# Antibody Fv variants against a Duganella DUF2917 protein

The target is a DUF2917 domain-containing protein from Duganella.

Target sequence: MKPQLISVQQGQAEYRLSENHPLRIAHAAGRRIECLDGTAWITAYNEKTDFVLRRGQSFEVPNDGLMLIEAVGASMVRVRLPAARPSRFRRAVGFLLRN

Starting Fv, numbered sequentially along each chain: VH: QVQLVQSGAEVKKPGASVKVSCKGSGYDFEHYYMHWVRQAPGQRLEWIGEILPEDGDTKYNQKFKGRVTLTVDISASTAYMELSSLRSEDTAVYYCARARYGGRSPLGIWGQGTLVTVSS VL: DVVMTQSPLSLPVTPGEPASISCRSSQSLVHSNGKTLLNWYLQKPGQSPQLLIYGASNRHSGVPDRFSGSGSGTDFTLKISRVEAEDVGVYYCMQGLHTPYTFGQGTKVEIK

Co-folded model of the target and the binder:
Amino acid sequence: MKPQLISVQQGQAEYRLSENHPLRIAHAAGRRIECLDGTAWITAYNEKTDFVLRRGQSFEVPNDGLMLIEAVGASMVRVRLPAARPSRFRRAVGFLLRN
Amino acid sequence: QVQLVQSGAEVKKPGASVKVSCKGSGYDFEHYYMHWVRQAPGQRLEWIGEILPEDGDTKYNQKFKGRVTLTVDISASTAYMELSSLRSEDTAVYYCARARYGGRSPLGIWGQGTLVTVSS
Amino acid sequence: DVVMTQSPLSLPVTPGEPASISCRSSQSLVHSNGKTLLNWYLQKPGQSPQLLIYGASNRHSGVPDRFSGSGSGTDFTLKISRVEAEDVGVYYCMQGLHTPYTFGQGTKVEIK
Repeated sequence: MKPQLISVQQGQAEYRLSENHPLRIAHAAGRRIECLDGTAWITAYNEKTDFVLRRGQSFEVPNDGLMLIEAVGASMVRVRLPAARPSRFRRAVGFLLRN
Repeated sequence: QVQLVQSGAEVKKPGASVKVSCKGSGYDFEHYYMHWVRQAPGQRLEWIGEILPEDGDTKYNQKFKGRVTLTVDISASTAYMELSSLRSEDTAVYYCARARYGGRSPLGIWGQGTLVTVSS
Repeated sequence: DVVMTQSPLSLPVTPGEPASISCRSSQSLVHSNGKTLLNWYLQKPGQSPQLLIYGASNRHSGVPDRFSGSGSGTDFTLKISRVEAEDVGVYYCMQGLHTPYTFGQGTKVEIK
């Protein structure tokens, strides 16, 4: 099943996800991905390892390349704009992911 | 249902080439890596290489560099492995296996295997 | 190439008893971000390999909880808490950190 847009509010969108049909996001460096339910499996351009988010965990998008998010089974995720911050403190990679 | 279905068994003479196909179904074919792995009789699994259908980018095990070519046909959702200059030690079962878009994702879905026999 | 060494190579078991398989790598399998790129596969008789464990300790979808993986760095273990008849086959560890990716020799688990 393709990703289903569940809600859109200013600055965020929520999606219901399934396996094998990833949500595709590009040009999103600095946005946050939050796993609202289930488990989300994330792969991103030029990243050397996968990121697996469980309910309540979040992840900052590390670059502007293609990123794919799919469920392990079923999942719901929120994509939101980052808080404003100085550019020299931009997070690249390395916020905590729990497997 | 996600499936990887490979072409049938091949018998070849030394010096020939073989091209094994792997048709993927039930998923977004171009955004998953396709890996190729072989297993000679009584031997361990051996990684041959990988291709990302989206851009055709490949990596090869240097052991096979110069003899192996990985390609895809996105419109047919099919990956191909061609191995040239066959030798008797190339007799093996050849598998395709799917991995997620990450560069080091595990091999989660496997084809049924294709026996390639090289004999004079 | 990273050498993966399994022991034992043959493991006869009695159904209902535990089994343990060791895998050692010639180099660390820990990426700089802390993730471990060690996977376990089972190849049942006449079948293709199937993924059991990824990241040293995470069960793949649909894998029974009697299977568990542990270890870090260069030393890894796969355990089966109670072996069932359907668990027979050859178990392989695989490192996915350093190209070319490499597999262990395999451990044949069979009912005695």

All structures and binding changes here come from computational predictions, not measurements.

## Trial 1: VH histidine 31 to aspartate

VH His31, in CDR-H1, rests against target Arg24 and Leu68. In predicted binding, the aspartate variant far outperforms the starting design and is carried forward.

VH Asp31 keeps the Leu68 contact, reaches target Pro22 and forms a salt bridge with Arg24, while VH Asp28 gains contacts with target His21 and Pro22. Pairing a negative charge with the arginine probably drives the gain.

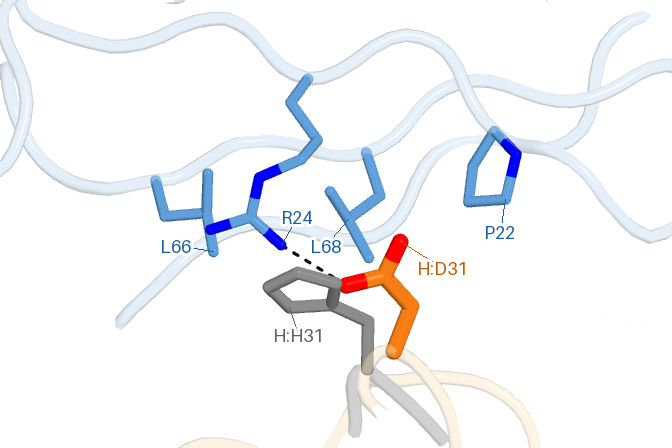
VH histidine 31 to aspartate, with the old side chain gray, the new one orange and target Pro22, Arg24, Leu66 and Leu68 blue. In every panel, a dashed line is a polar contact in that particular model; the text goes by what most predictions agree on, which may be fewer bonds.

## Trial 2: VH arginine 100 to methionine

VH Arg100, in CDR-H3, lies against target Trp41 and forms a salt bridge with target Glu70. The bottom line on methionine is much poorer predicted binding than the best design so far, so the edit is dropped.

The variant cannot be placed reliably on the target. Methionine is long but uncharged, which suggests that the salt bridge matters.

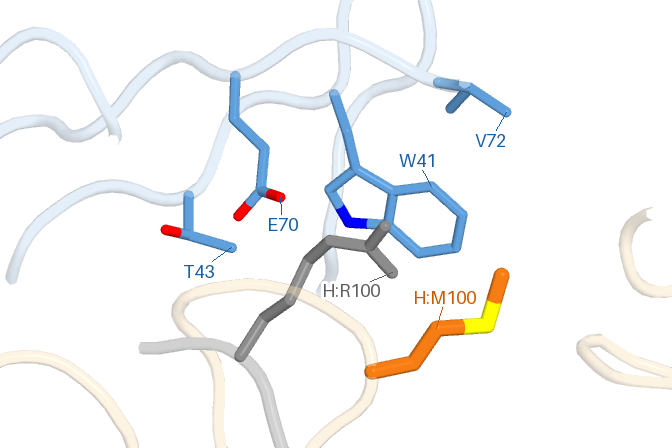
VH arginine 100 to methionine, overlaid on the earlier design's pose near target Trp41 and Glu70.

## Trial 3: VH arginine 104 to serine

VH Arg104, in CDR-H3, touches target Lys48, bringing two positive charges together. With serine here, predicted affinity rises relative to the best design so far, and the edit is kept.

VH Ser104 hydrogen-bonds to Lys48 through both backbone and side chain. New hydrogen bonds also join VL Tyr101 to Lys48, and the backbones of VH Gly103 and target Glu47. Relieving the repulsion likely lets the loops settle together.

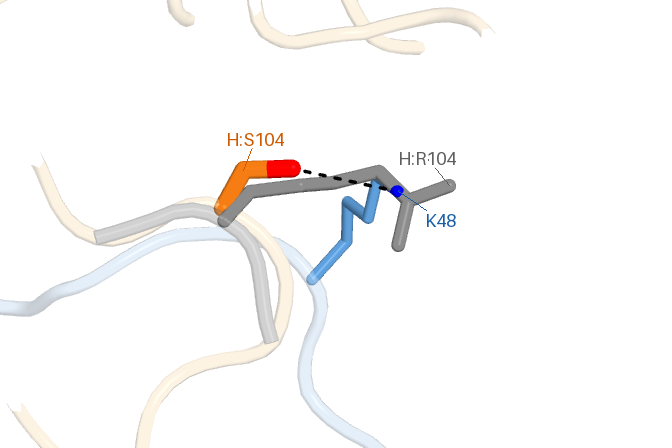
VH arginine 104 to serine, beside target Lys48.

## Trial 4: VH serine 104 to glycine

This edit removes the VH Ser104 side chain, which hydrogen-bonds to target Lys48. The glycine variant's computed affinity decreases from the best design so far, and serine stays.

VH Gly104 only grazes the lysine. Losing the hydroxyl and loosening the backbone may both contribute.

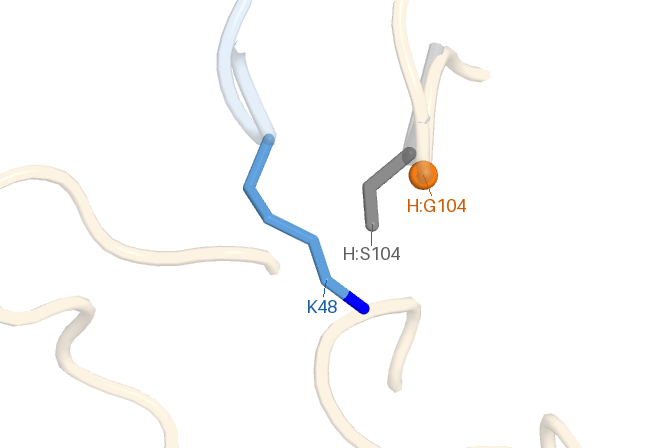
VH serine 104 to glycine, beside target Lys48.

## Trial 5: VH tyrosine 101 to isoleucine and glycine 103 to tyrosine

In CDR-H3, VH Tyr101 covers target Thr43, Ala44, Tyr45, Leu66 and Leu68, while VH Gly103 bonds to the backbone of target Glu47. Compared with the best design so far, the two edits are predicted to reduce affinity sharply, and neither is kept.

VH Ile101 reaches only Tyr45 and Leu68, VH Tyr103 meets target Asp50, and VH Ser104 loses its backbone bond to target Lys48. Reduced coverage or a displaced loop could be responsible.

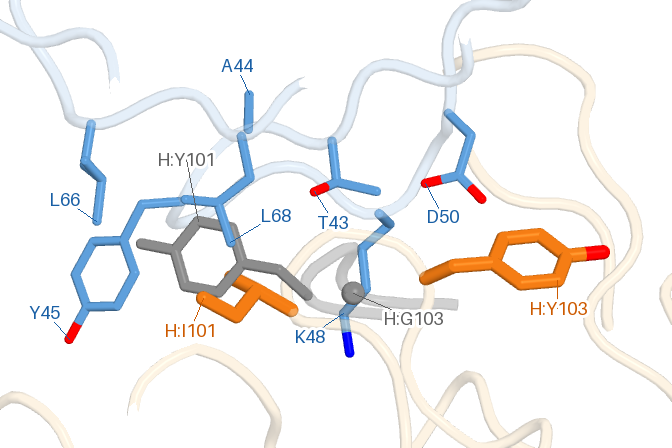
VH tyrosine 101 to isoleucine and glycine 103 to tyrosine, near target Tyr45, Lys48, Asp50 and Leu68.

## Trial 6: VH arginine 98 to leucine

VH Arg98, at the base of CDR-H3, hydrogen-bonds to target Asn20. Leucine leaves the Fv a far weaker predicted binder than the best design so far, so arginine stays.

No dependable model of the complex emerges. Leucine's side chain cannot supply that hydrogen bond, a plausible cause.

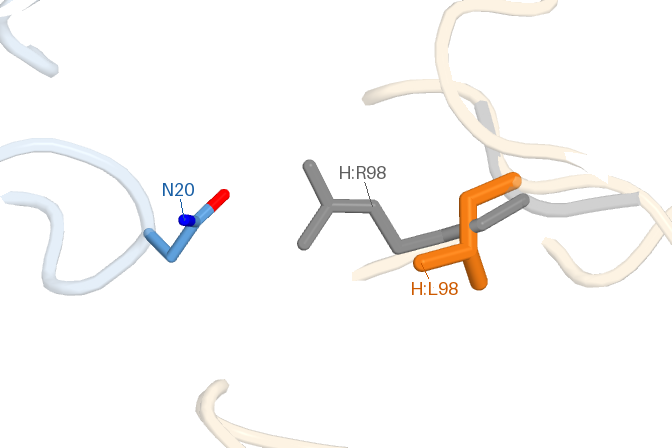
VH arginine 98 to leucine, beside target Asn20.

## Trial 7: VH tyrosine 32 to arginine

VH Tyr32, in CDR-H1, sits against target Asn20, Pro22 and Glu70, hydrogen-bonding to the glutamate. The arginine variant's modelled binding falls far short of the best design so far, and it is set aside.

Its placement on the target is uncertain. Although arginine could in principle pair with Glu70, it probably cannot reproduce the ring's fit.

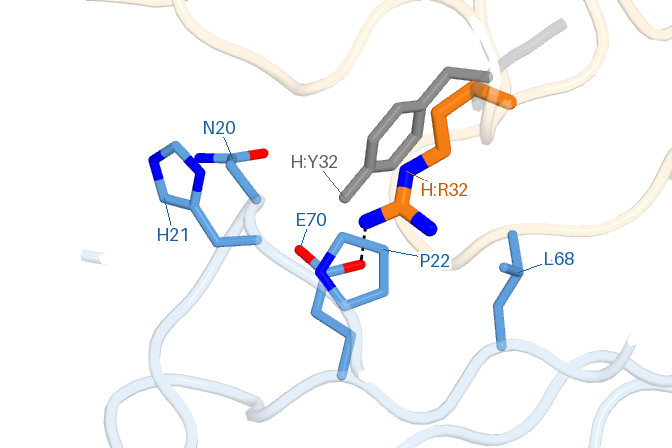
VH tyrosine 32 to arginine, near target Asn20, Pro22 and Glu70.

## Trial 8: VH serine 104 to arginine and VL histidine 31 to aspartate

VH Ser104 bonds to target Lys48, and VL His31, in CDR-L1, touches target Lys48 and Thr49. Together the edits give much poorer predicted binding than the best design so far, and both are dropped.

VH Arg104 again puts a positive charge near Lys48, and the hydrogen bonds gained in trial 3 disappear. VL Asp31 merely brushes Thr49 and forms no salt bridge with the lysine. Repulsion likely contributes, though the VL edit may add to the cost.

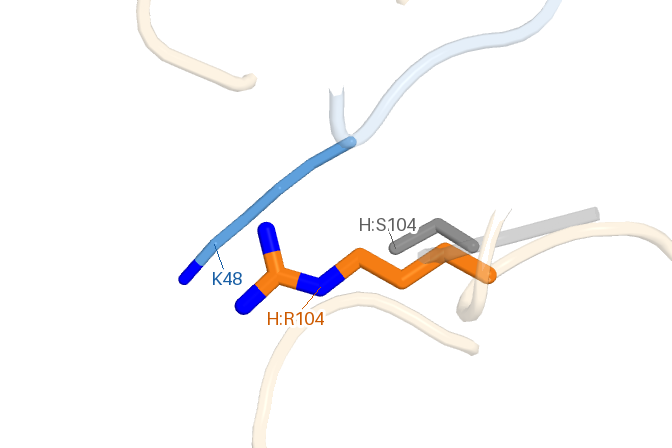
VH serine 104 to arginine, beside target Lys48.

## Trial 9: VH aspartate 28 to tyrosine

VH Asp28, in CDR-H1, shares a backbone hydrogen bond with target Asn20, touches target His21 and Pro22, and hydrogen-bonds to His21. The tyrosine variant's predicted binding roughly parallels that of the best design so far, which stays unchanged.

VH Tyr28 keeps everything except the bond to His21, suggesting that the backbone matters more here than the side chain.

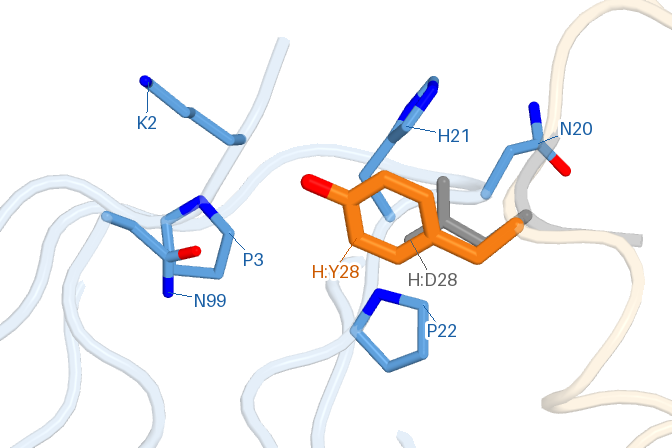
VH aspartate 28 to tyrosine, near target Asn20, His21 and Pro22.

## Trial 10: VH tyrosine 101 to aspartate

VH Tyr101 spans the target patch formed by Thr43, Ala44, Tyr45, Leu66 and Leu68. For the aspartate variant, expected affinity falls steeply relative to the best design so far, and tyrosine stays.

The prediction yields no trustworthy binding arrangement. A short, charged side chain probably suits this largely nonpolar surface poorly.

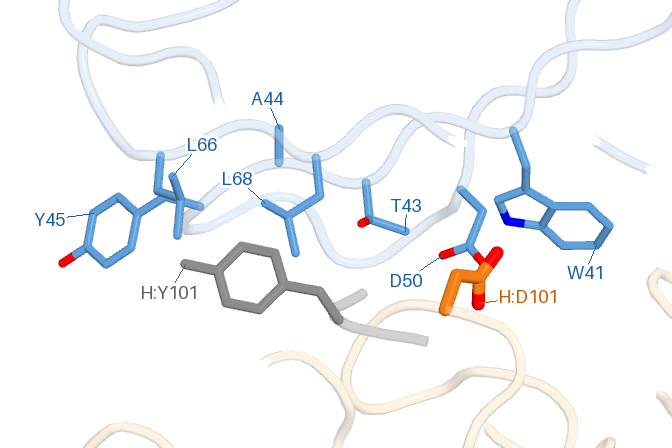
VH tyrosine 101 to aspartate, overlaid on the earlier design's pose near target Thr43, Ala44, Tyr45, Leu66 and Leu68.

## Trial 11: VH tyrosine 101 to methionine and VL leucine 37 to glutamine

VH Tyr101 covers the same patch, while VL Leu37, in CDR-L1, leans on target Lys48 and Thr49. The double variant's computed affinity decreases greatly from the best design so far, and neither edit is kept.

VH Met101 retains only target Leu66 and Leu68, and VL Gln37 scarcely reaches Thr49. CDR-H3 loses hydrogen bonds to target Glu47 and Lys48. Looser packing at either site may outweigh a new salt bridge between VH Asp28 and target Lys2.

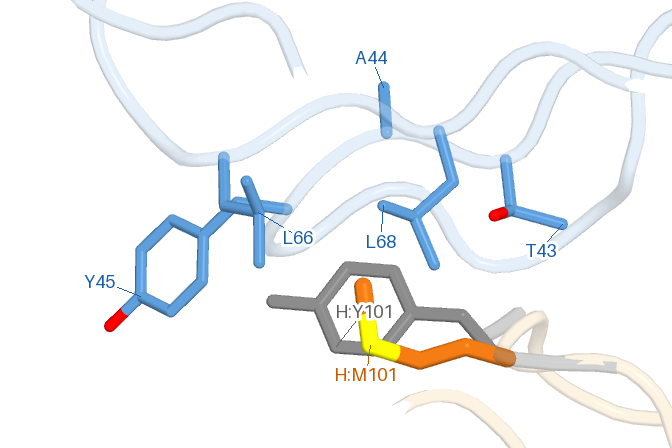
VH tyrosine 101 to methionine, near target Tyr45, Leu66 and Leu68.

## Trial 12: VH tyrosine 101 to arginine and serine 104 to arginine

VH Tyr101 lies across the patch around target Leu68, and VH Ser104 bonds to target Lys48. The two arginines leave a much weaker predicted binder than the best design so far and are discarded.

VH Arg101 keeps only the Leu68 contact and approaches the positive charge of target Arg24, while VH Arg104 hardly meets Lys48. Hydrogen bonds to target Glu47 and Lys48 vanish, although VH Arg100 gains a salt bridge with target Glu19. Repulsion at either edited position could contribute.

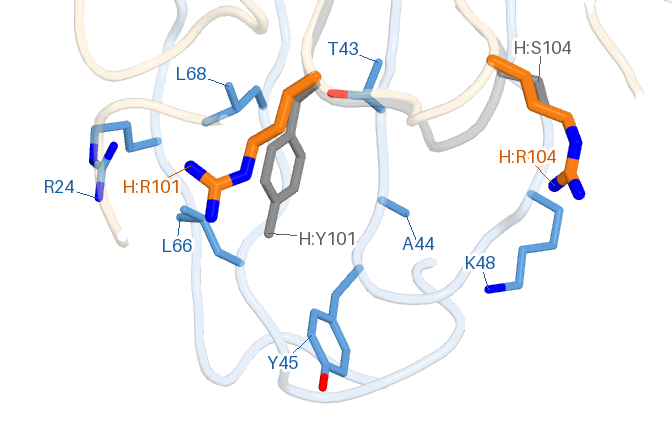
VH tyrosine 101 to arginine and serine 104 to arginine, near target Arg24, Lys48 and Leu68.

## Trial 13: VL glycine 96 to threonine and tyrosine 101 to phenylalanine

In CDR-L3, VL Gly96 grazes target Lys48 and VL Tyr101 hydrogen-bonds to it. Compared with the best design so far, the two edits are predicted to enhance affinity, and both are carried forward.

VL Thr96 and Phe101 make only marginal contact with Lys48, and the tyrosine's hydrogen bond is gone. These contacts do not explain the gain, and neither edit can be credited alone.

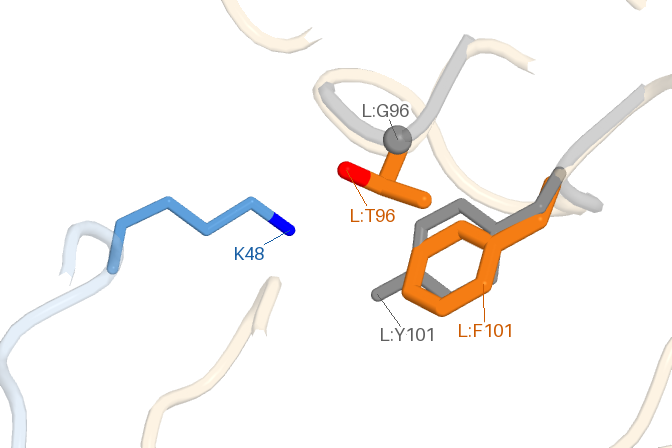
VL glycine 96 to threonine and tyrosine 101 to phenylalanine, beside target Lys48.

## Trial 14: VH serine 104 to tryptophan

VH Ser104 nestles against target Lys48, held by hydrogen bonds. In modelled binding, the tryptophan variant greatly underperforms the best design so far, so serine stays.

VH Trp104 still touches Lys48 but no longer bonds to it. Backbone bonds from VH Gly103 to target Glu47 and from VL Leu97 to Lys48 also disappear. The bulky ring probably pushes the loops apart.

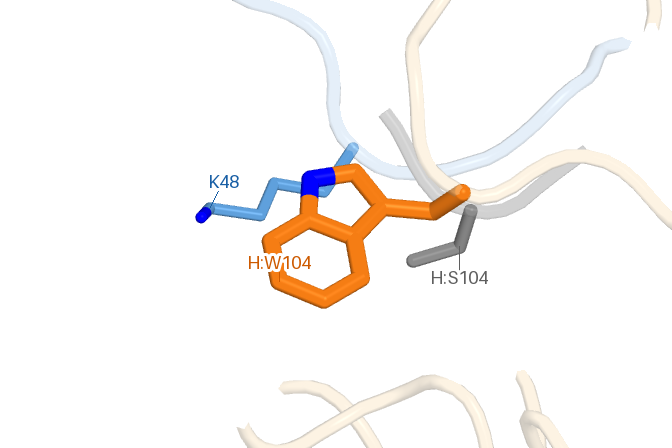
VH serine 104 to tryptophan, beside target Lys48.

## Trial 15: VH aspartate 28 to asparagine and tyrosine 32 to asparagine

VH Asp28 contacts target Asn20, His21 and Pro22, and VH Tyr32 contacts target Asn20, Pro22 and Glu70. The result of both edits is far poorer predicted binding than the best design so far, and neither is kept.

VH Asn28 only skims Asn20, VH Asn32 makes no consistent contact, and neighboring VH Tyr27 and Asp31 lose some packing. Since position 28 tolerates tyrosine, losing the ring at 32 seems the likelier cause, though neither edit is tested alone.

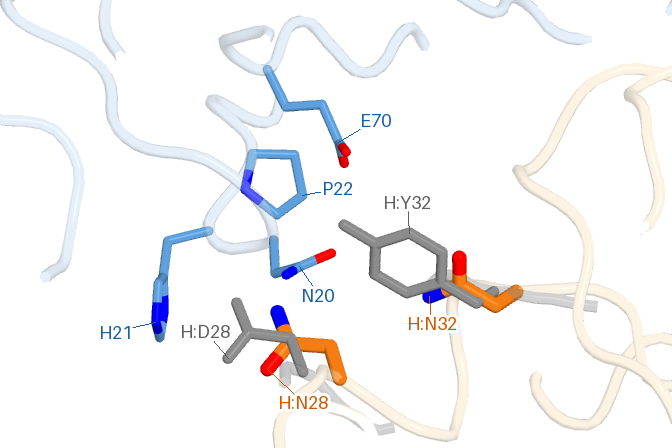
VH aspartate 28 to asparagine and tyrosine 32 to asparagine, near target Asn20, His21, Pro22 and Glu70.

## The edits carried forward

The best design overall comes from trial 13. It combines VH histidine 31 to aspartate and arginine 104 to serine with VL glycine 96 to threonine and tyrosine 101 to phenylalanine. It is predicted to bind far better than the start, with a confidently modelled interface.

Final sequence: VH: QVQLVQSGAEVKKPGASVKVSCKGSGYDFEDYYMHWVRQAPGQRLEWIGEILPEDGDTKYNQKFKGRVTLTVDISASTAYMELSSLRSEDTAVYYCARARYGGSSPLGIWGQGTLVTVSS VL: DVVMTQSPLSLPVTPGEPASISCRSSQSLVHSNGKTLLNWYLQKPGQSPQLLIYGASNRHSGVPDRFSGSGSGTDFTLKISRVEAEDVGVYYCMQTLHTPFTFGQGTKVEIK

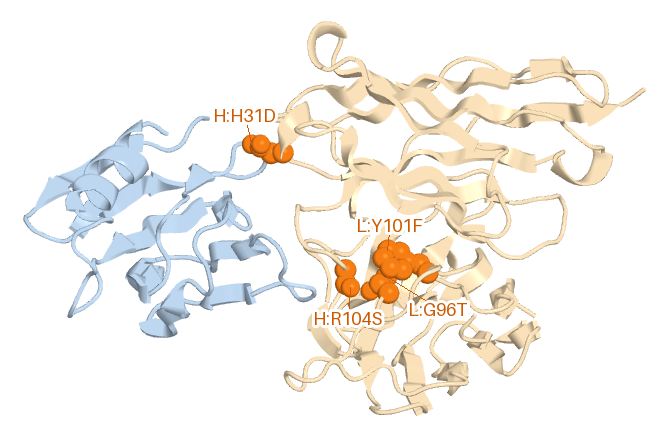
The final complex, with the target pale blue, the binder pale orange and side chains that differ from the start as orange spheres.

## What this target wants from a binder

The predictions favor an interface carried by CDR-H1 and CDR-H3. Tyrosine suits VH 101, over the largely nonpolar patch around target Leu68, and VH 32, against target Pro22 and Glu70. Arginine suits VH 98, bonding to target Asn20, and VH 100, meeting target Trp41 and Glu70.

They also favor an acidic residue at VH 31, opposite target Arg24, and a small hydrogen-bonding one at VH 104, beside target Lys48. VL Thr96 and Phe101 help as a pair for unclear reasons, and VH 28 accepts either aspartate or tyrosine.

The predictions argue against positive charge, bulk or glycine at VH 104, against replacing the arginines at VH 98 and 100 with nonpolar residues, and against giving up the rings at VH 32 and 101.